Q: The target is a ribbon-helix-helix protein, a CopG domain-containing protein from Cyanophyceae, with this sequence: MTGKTLSAHVDMETSERITALSKRENRSKSQIASTAIKLCSILPPNAWSALLQLTNVASKSQWLEISQDITRVLLHHQYQLAQKRIAENIDQELLNSLETEDDILSASIKLTGNV

The starting design is an 89-residue minibinder: SEEEEIEAEAEVLAEALGIALVMQTRQKGIKRAKEIIEEKKAEGEEGKDEVAFNEGMLKDFEEELEEYEKGIRKRARKLLAMLRARRAQ

Here is the predicted structure of the unmutated complex.
């Protein structure tokens, strides 16, 4: 009710990738598309110019390399946000319990392995 | 102040934990790359380029994991030194 619906025609290969992503992430195709559009909508003009040129000329191999670069950037920011959230939740009792390098390694495994 | 020291200690621990999270993600990526390699090797010549790409990626990821482990150990030693210094006061 508080948003706008956008529609776009996509080729069959892209549609199949979105369908697979929708199933893997357990999210609607609309949610997947909305996320992608949100990211792209904040790109500055020079990034848009580059993106449009790449859609015309980039090979499959070049797109794989681009995908890896994007992945590294996203994971970097995810790491930094997680680090800030972890720091906000570390209390003095935890710090006081750390006596050895093994204690710190154990805490790292426990805190990152639990959901 | 003591509060500032505790906050600095928490930040160092959070840095180590953040690196550990990235390592976990990379290990999942390694597992996925190995699955792709097996899949594409079965395609023979058709999959040869994708096998080579993923094998290169595995090597890069393994080198990254080694550096991340060093980063965690460095932060652990730093944190222990800070804790011991504060406890000795």
């Amino acid at each position: 009710m508080t948003g706008k619906t956008l529609s776009a025609h996509v080729d069959m290969e892209t549609s199949e990738r979105i369908t697979a992503l929708s199933k893997r992430e357990n999210r609607s195709k609309s949610q997947i598309a909305s996320t992608a559009i949100k990211l792209c909508s904040i790109l500055p003009p020079n990034a848009w110019s580059a993106l449009l040129q790449l859609t015309n000329v980039a090979s499959k191999s070049q797109w794989l390399e681009i995908s890896q670069d994007i992945t590294r950037v996203l994971l970097h920011h995810q790491y930094q946000l997680a680090q800030k959230r972890i720091a906000e939740n570390i209390d003095q009792e935890l710090l006081n319990s750390l006596e050895t390098e093994d204690d710190i390694l154990s805490a790292s495994i426990k805190l990152t392995g639990n959901v | 102040s003591e509060e500032e020291e505790i906050e600095a200690e928490a930040e160092v621990l959070a840095e180590a934990l953040g690196i550990a999270l990235v390592m976990q993600t990379r290990q999942k990526g390694i597992k996925r790359a190995k699955e792709i390699i097996e899949e594409k090797k079965a395609e023979g010549e058709e999959g040869k380029d994708e096998v080579a790409f993923n094998e290169g990626m595995l090597k890069d990821f393994e080198e990254e994991l080694e550096e991340y482990e060093k980063g965690i150990r460095k932060r652990a030693r730093k944190l222990l030194a800070m804790l011991r210094a504060r406890r000795a006061q």

Where do they meet?

A: The binder's first helix lies along target residues from L75 to L111, many of them hydrophobic. Its second helix reaches target L64 and the stretch from L95 to I104, which includes a loop. All structures here are computed rather than measured, as is every verdict on whether binding rises, falls or holds.

Q: What does M57->L do in the binder's second helix?

A: Predicted binding is about the same. Methionine only grazes target Q68 and leucine finds no lasting partner, so little seems to be at stake. The starting design remains the current lead.

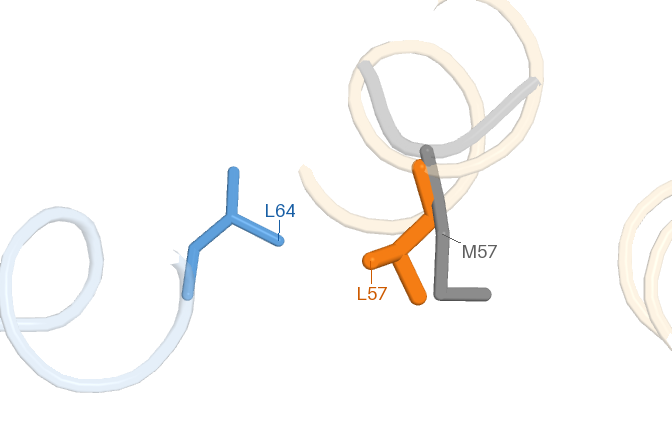
M57->L near target L64, with the old binder overlaid on the new pose, the old side chain gray, the new one orange and target residues blue. Throughout, dashed lines are the polar contacts of just the one model drawn; the text counts only contacts that most of the models share.

Q: And E15->N with I19->F, in the first helix?

A: The pair is predicted to be tolerated, without gain, and is not kept. Asparagine turns a contact with target Q83 into a hydrogen bond, while phenylalanine loses isoleucine's contact with target Y79. Binder Q24 also gains a hydrogen bond to target T112, so gains and losses may cancel.

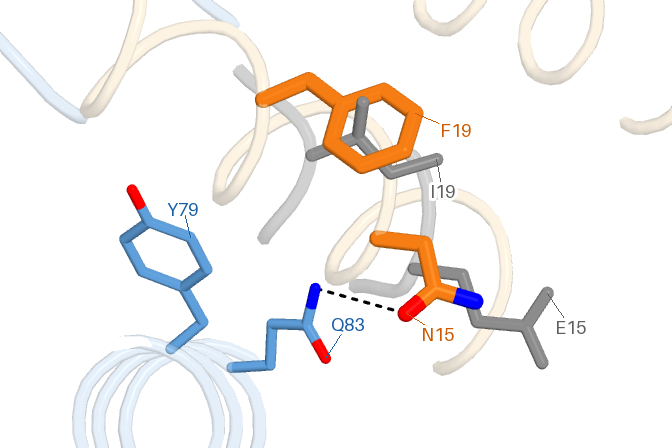
E15->N and I19->F beside target Y79 and Q83.

Q: What about F53->H, in the second helix?

A: The predicted effect is neutral, and phenylalanine stays. Either ring rests against target L64, suggesting that this contact accepts a smaller, more polar one.

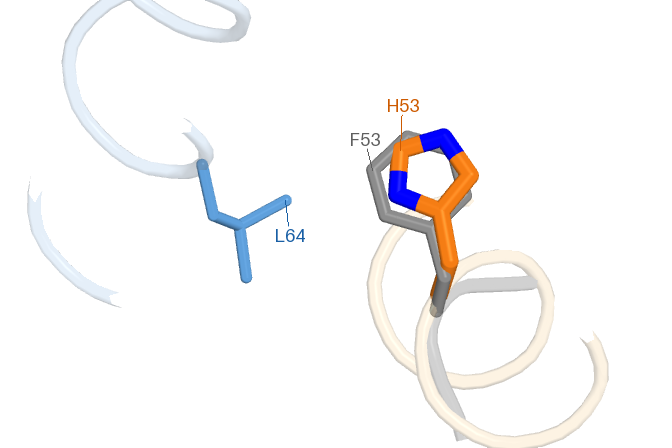
F53->H beside target L64, with the old binder overlaid on the new pose.

Q: How does G18->A fare in the first helix?

A: This mutant is predicted to bind far more tightly and becomes the current lead. Glycine only brushes target Y79 and I86, whereas alanine nestles against Y79, A82 and Q83. Binder V22 also gains contact with target L75, and binder T25 hydrogen-bonds to target Q78. The added methyl probably fills a small hollow, and alanine also favors a helix more than glycine does.

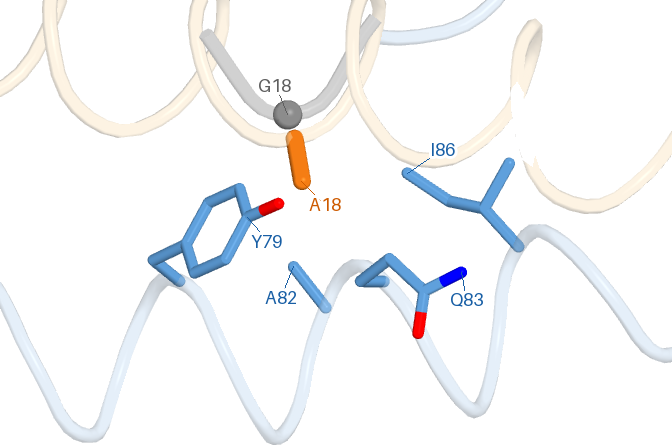
G18->A among target Y79, A82, Q83 and I86.

Q: What follows from F61->Y, in the second helix?

A: The modelled interface holds level, so the lead stands. Phenylalanine leans on target Q68, while tyrosine, with its extra hydroxyl, hardly meets it. That contact appears to matter little.

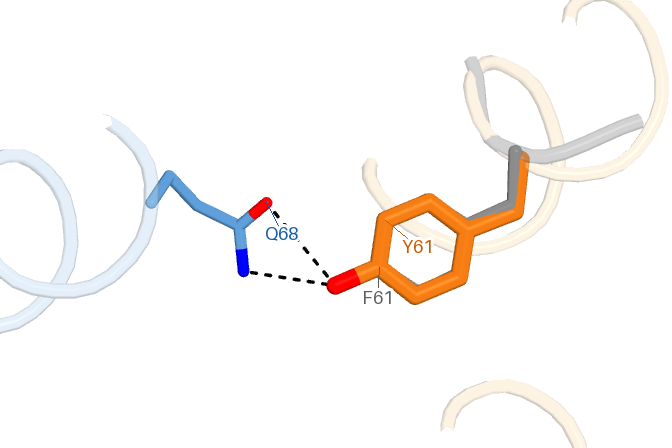
F61->Y beside target Q68.

Q: And A18->E?

A: Predicted binding is far weaker, so alanine stays. Glutamate keeps target Q83 but loses Y79 and A82, and binder A14 loses target Q83 and I86. A long, charged side chain probably cannot fit where the methyl sits. Gains elsewhere, including a salt bridge from binder R73 to target D102, do not compensate.

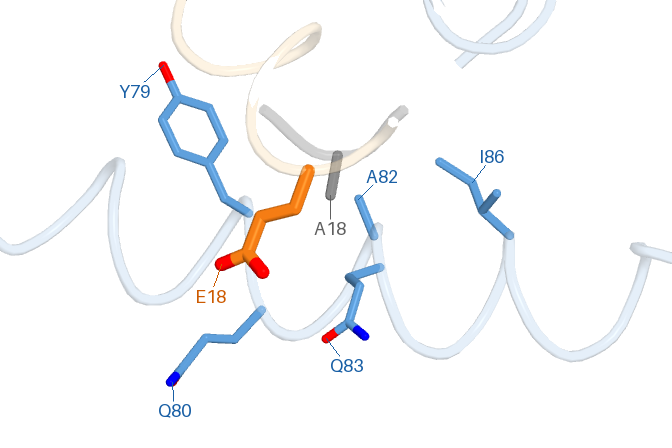
A18->E among target Y79, Q80, A82, Q83 and I86.

Q: What about E15->M together with L80->I, one in each helix?

A: Predicted binding hardly moves, and neither is retained. Methionine only skims target Y79 and Q83, where glutamate rests on Q83. Isoleucine adds target E99 and I104 to leucine's T100 and E101, but the wider contact brings the pair no net benefit.

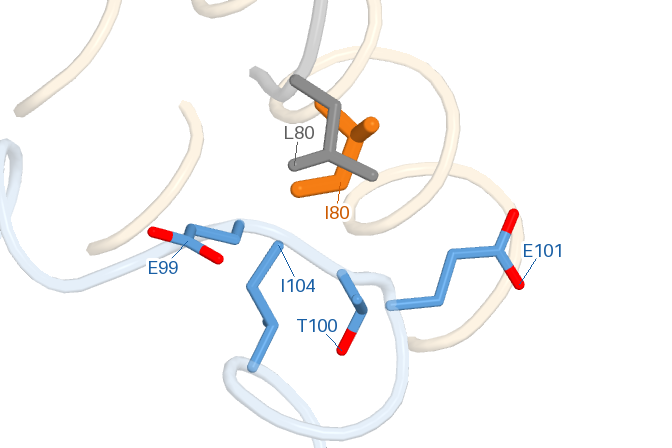
L80->I beside target E99, T100, E101 and I104.

Q: Suppose E15->M comes with its neighbor A14->W instead?

A: That is predicted to be severely damaging, and the lead is unchanged. In the lead, binder A14 sits against target Q83, I86 and A87, and binder E15 against Q83. The mutant cannot be placed reliably, so its contacts are unknown. Since the previous pair tolerates E15->M, crowding by tryptophan is the likelier cause.

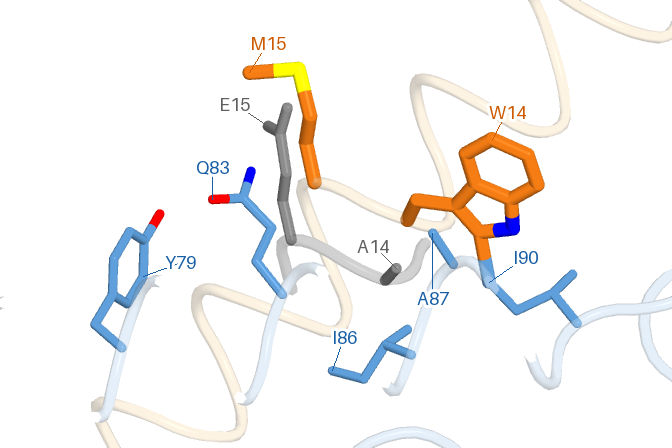
A14->W and E15->M with target Y79, Q83, I86, A87 and I90.

Q: What does L17->A do in the first helix?

A: The modelled interface improves, making this the current lead. Alanine keeps target I86, S108 and L111, giving up A107. Binder L13 trades target L98 for L111, binder L21 reaches target V115, and binder R86 hydrogen-bonds to target N96. A shorter side chain may let the surrounding residues settle more snugly.

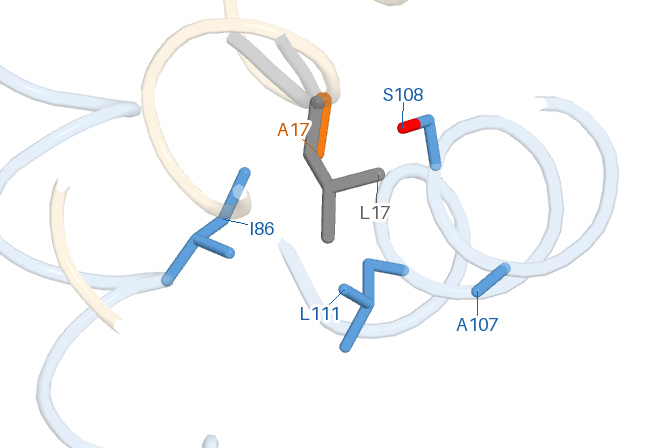
L17->A among target I86, A107, S108 and L111.

Q: And A14->K with E64->L, the latter in the second helix?

A: This mutant is predicted to bind more weakly and is dropped. Lysine still meets target Q83, I86 and A87, but nearby binder A10, E15 and A18 lose target I90, Q83 and A82, respectively. Leucine forfeits glutamate's salt bridge to target R72. Crowding, the lost charge pair or both could be responsible.

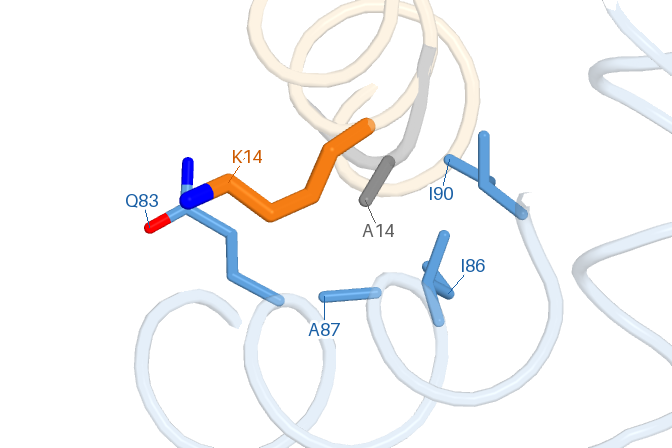
A14->K among target Q83, I86, A87 and I90.

Q: How about reversing a charge in the first helix, R32->E?

A: The predicted effect is negligible, so it is not adopted. Both side chains touch target R24. Arginine shares that residue's positive charge, while glutamate lies near the negative target E25, perhaps exchanging one repulsion for another. A new salt bridge from binder K28 to target E25 does not tip the balance.

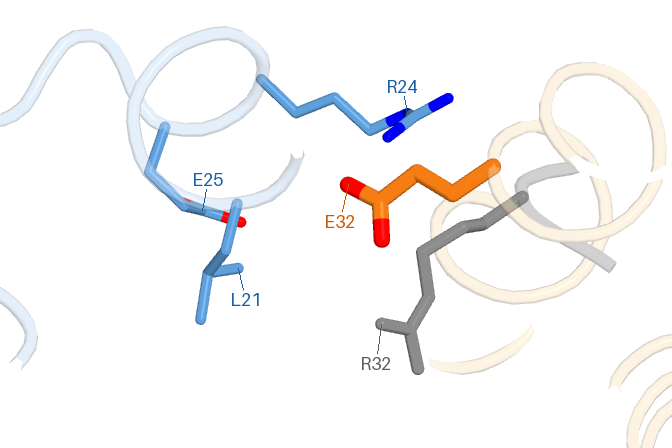
R32->E near target L21, R24 and E25.

Q: What happens with L80->F?

A: It is predicted to be tolerated but no better, and leucine stays. The ring keeps target T100 and swaps I104 for E101. Binder R77 gains contact with target E101 as binder R73 loses its salt bridge there, which looks like an even trade.

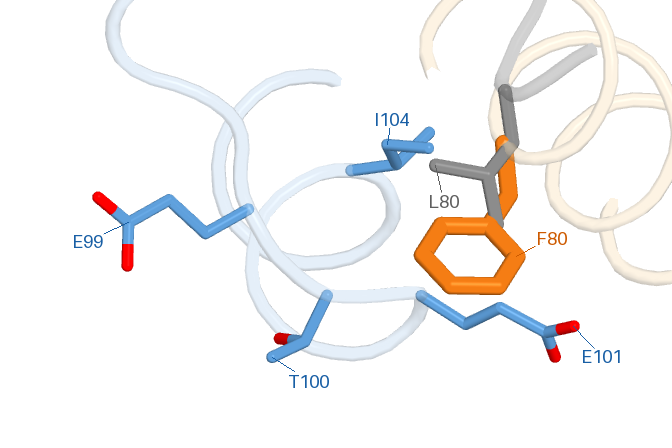
L80->F beside target E99, T100, E101 and I104.

Q: And R32->D combined with D60->F, in the second helix?

A: Predicted binding is stronger, and both enter the current lead. Binder D60 scarcely reaches target R72, whereas phenylalanine spreads across Q68, T71 and R72, whose carbon atoms can support a ring. Binder D32 behaves like the earlier glutamate, touching target R24 near E25, and binder K28 again pairs with E25. Salt bridges to target R72 and E101 are lost. The neutral R32->E result points toward phenylalanine as the cause, though no mutant isolates it.

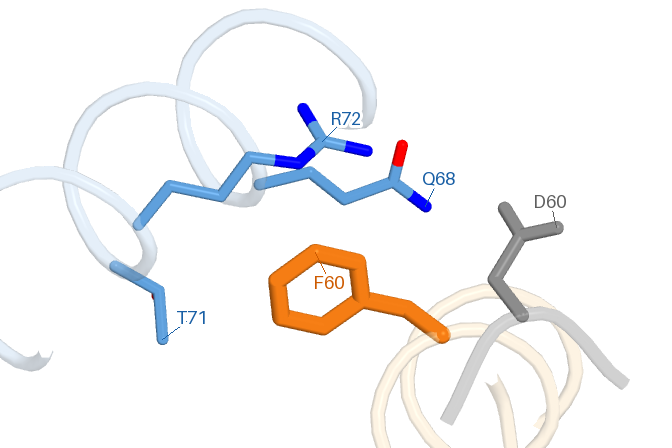
D60->F beside target Q68, T71 and R72.

Q: What does E50->Q do in the second helix?

A: The mutant is predicted to bind about as tightly, leaving the lead in place. Glutamate forms a salt bridge with target R17 but lies near the like-charged E13. Glutamine only brushes target E13 and E16, so it plausibly sheds an attraction and a repulsion together.

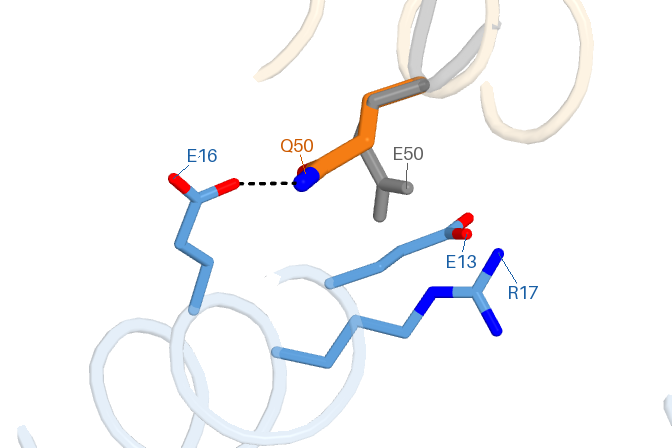
E50->Q near target E13, E16 and R17.

Q: And R26->L, in the first helix?

A: The mutation is predicted to be advantageous and joins the current lead. Both residues lie against target L75, but leucine is probably the better partner for that hydrophobic side chain. Elsewhere, binder L13 gains target L95, binder A20 meets target S108, and binder E64 regains its salt bridge to target R72.

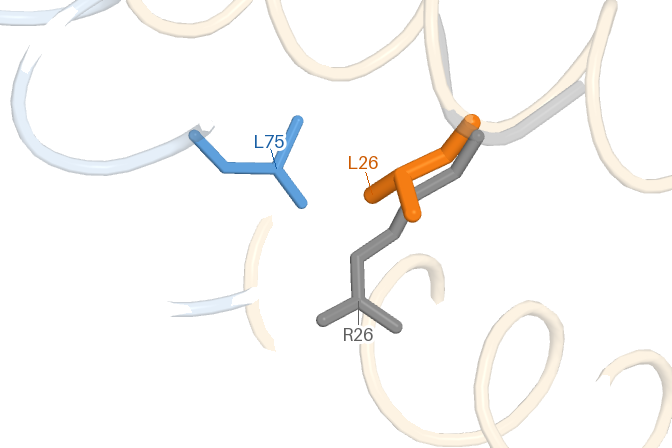
R26->L beside target L75.

Q: What about A18->Y with L80->Y?

A: The modelled interface deteriorates sharply, and both are discarded. Binder Y18 keeps target Y79 but loses A82 and Q83, while binder Y80 keeps target T100 and E101 but loses I104. The first helix also gives up a hydrogen bond to target Q83 and contacts with V115 and L75. Bulk at position 18 is the likelier cause, given the earlier glutamate there and the tolerated ring at 80.

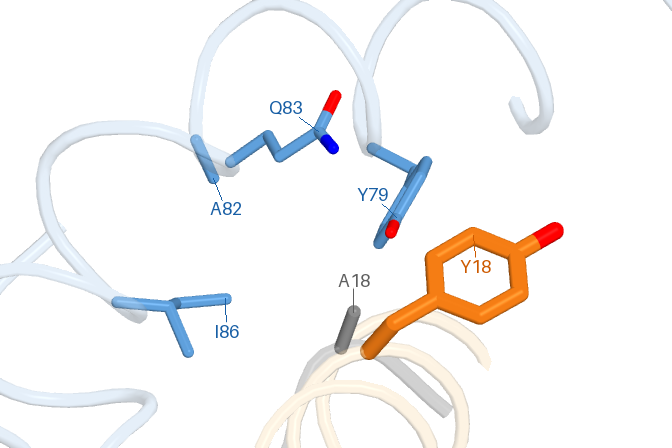
A18->Y among target Y79, A82, Q83 and I86.

Q: And E11->K with E15->Q, in the first helix?

A: Predicted binding is essentially unchanged, and neither is kept. Lysine loses glutamate's hydrogen bond to target Q83, while glutamine preserves position 15's contact with target Y79. That hydrogen bond appears dispensable.

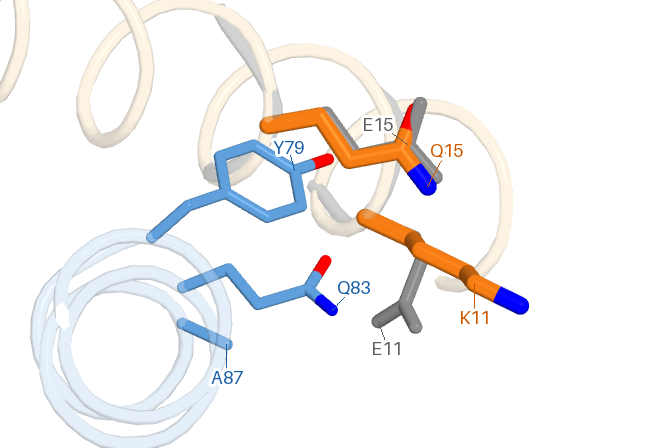
E11->K and E15->Q near target Y79, Q83 and A87.

Q: Which design comes out best overall?

A: The one carrying G18->A, L17->A, R32->D, D60->F and R26->L. It is predicted to bind far more tightly than the start, with a confidently modelled interface: SEEEEIEAEAEVLAEAAAIALVMQTLQKGIKDAKEIIEEKKAEGEEGKDEVAFNEGMLKFFEEELEEYEKGIRKRARKLLAMLRARRAQ

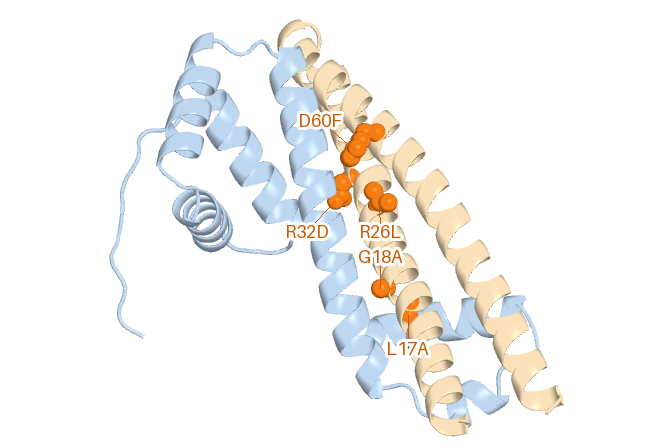
The whole final complex, with the target pale blue, the binder pale orange and side chains that differ from the start as orange spheres.

Q: What does this target want from a binder?

A: The predictions favor alanine at binder positions 14, 17 and 18, where the first helix lies against target Y79 to A87, S108 and L111. Alanine beats glycine at 18 and leucine at 17, so close fit seems to count more than size. Larger hydrophobic residues flank this patch, including binder L13 at target I90 and L94, and binder L26 at target L75. On the second helix, the predictions favor F60 against target Q68, T71 and R72, at least alongside binder D32.

Binder positions 11, 15, 50, 53, 57, 61 and 80 accept some substitutions with little predicted effect, and extra hydrogen bonds or salt bridges do not reliably help. The predictions argue against glycine or glutamate at binder position 18 and, less directly because those mutations come in pairs, against tyrosine at 18 and tryptophan or lysine at 14.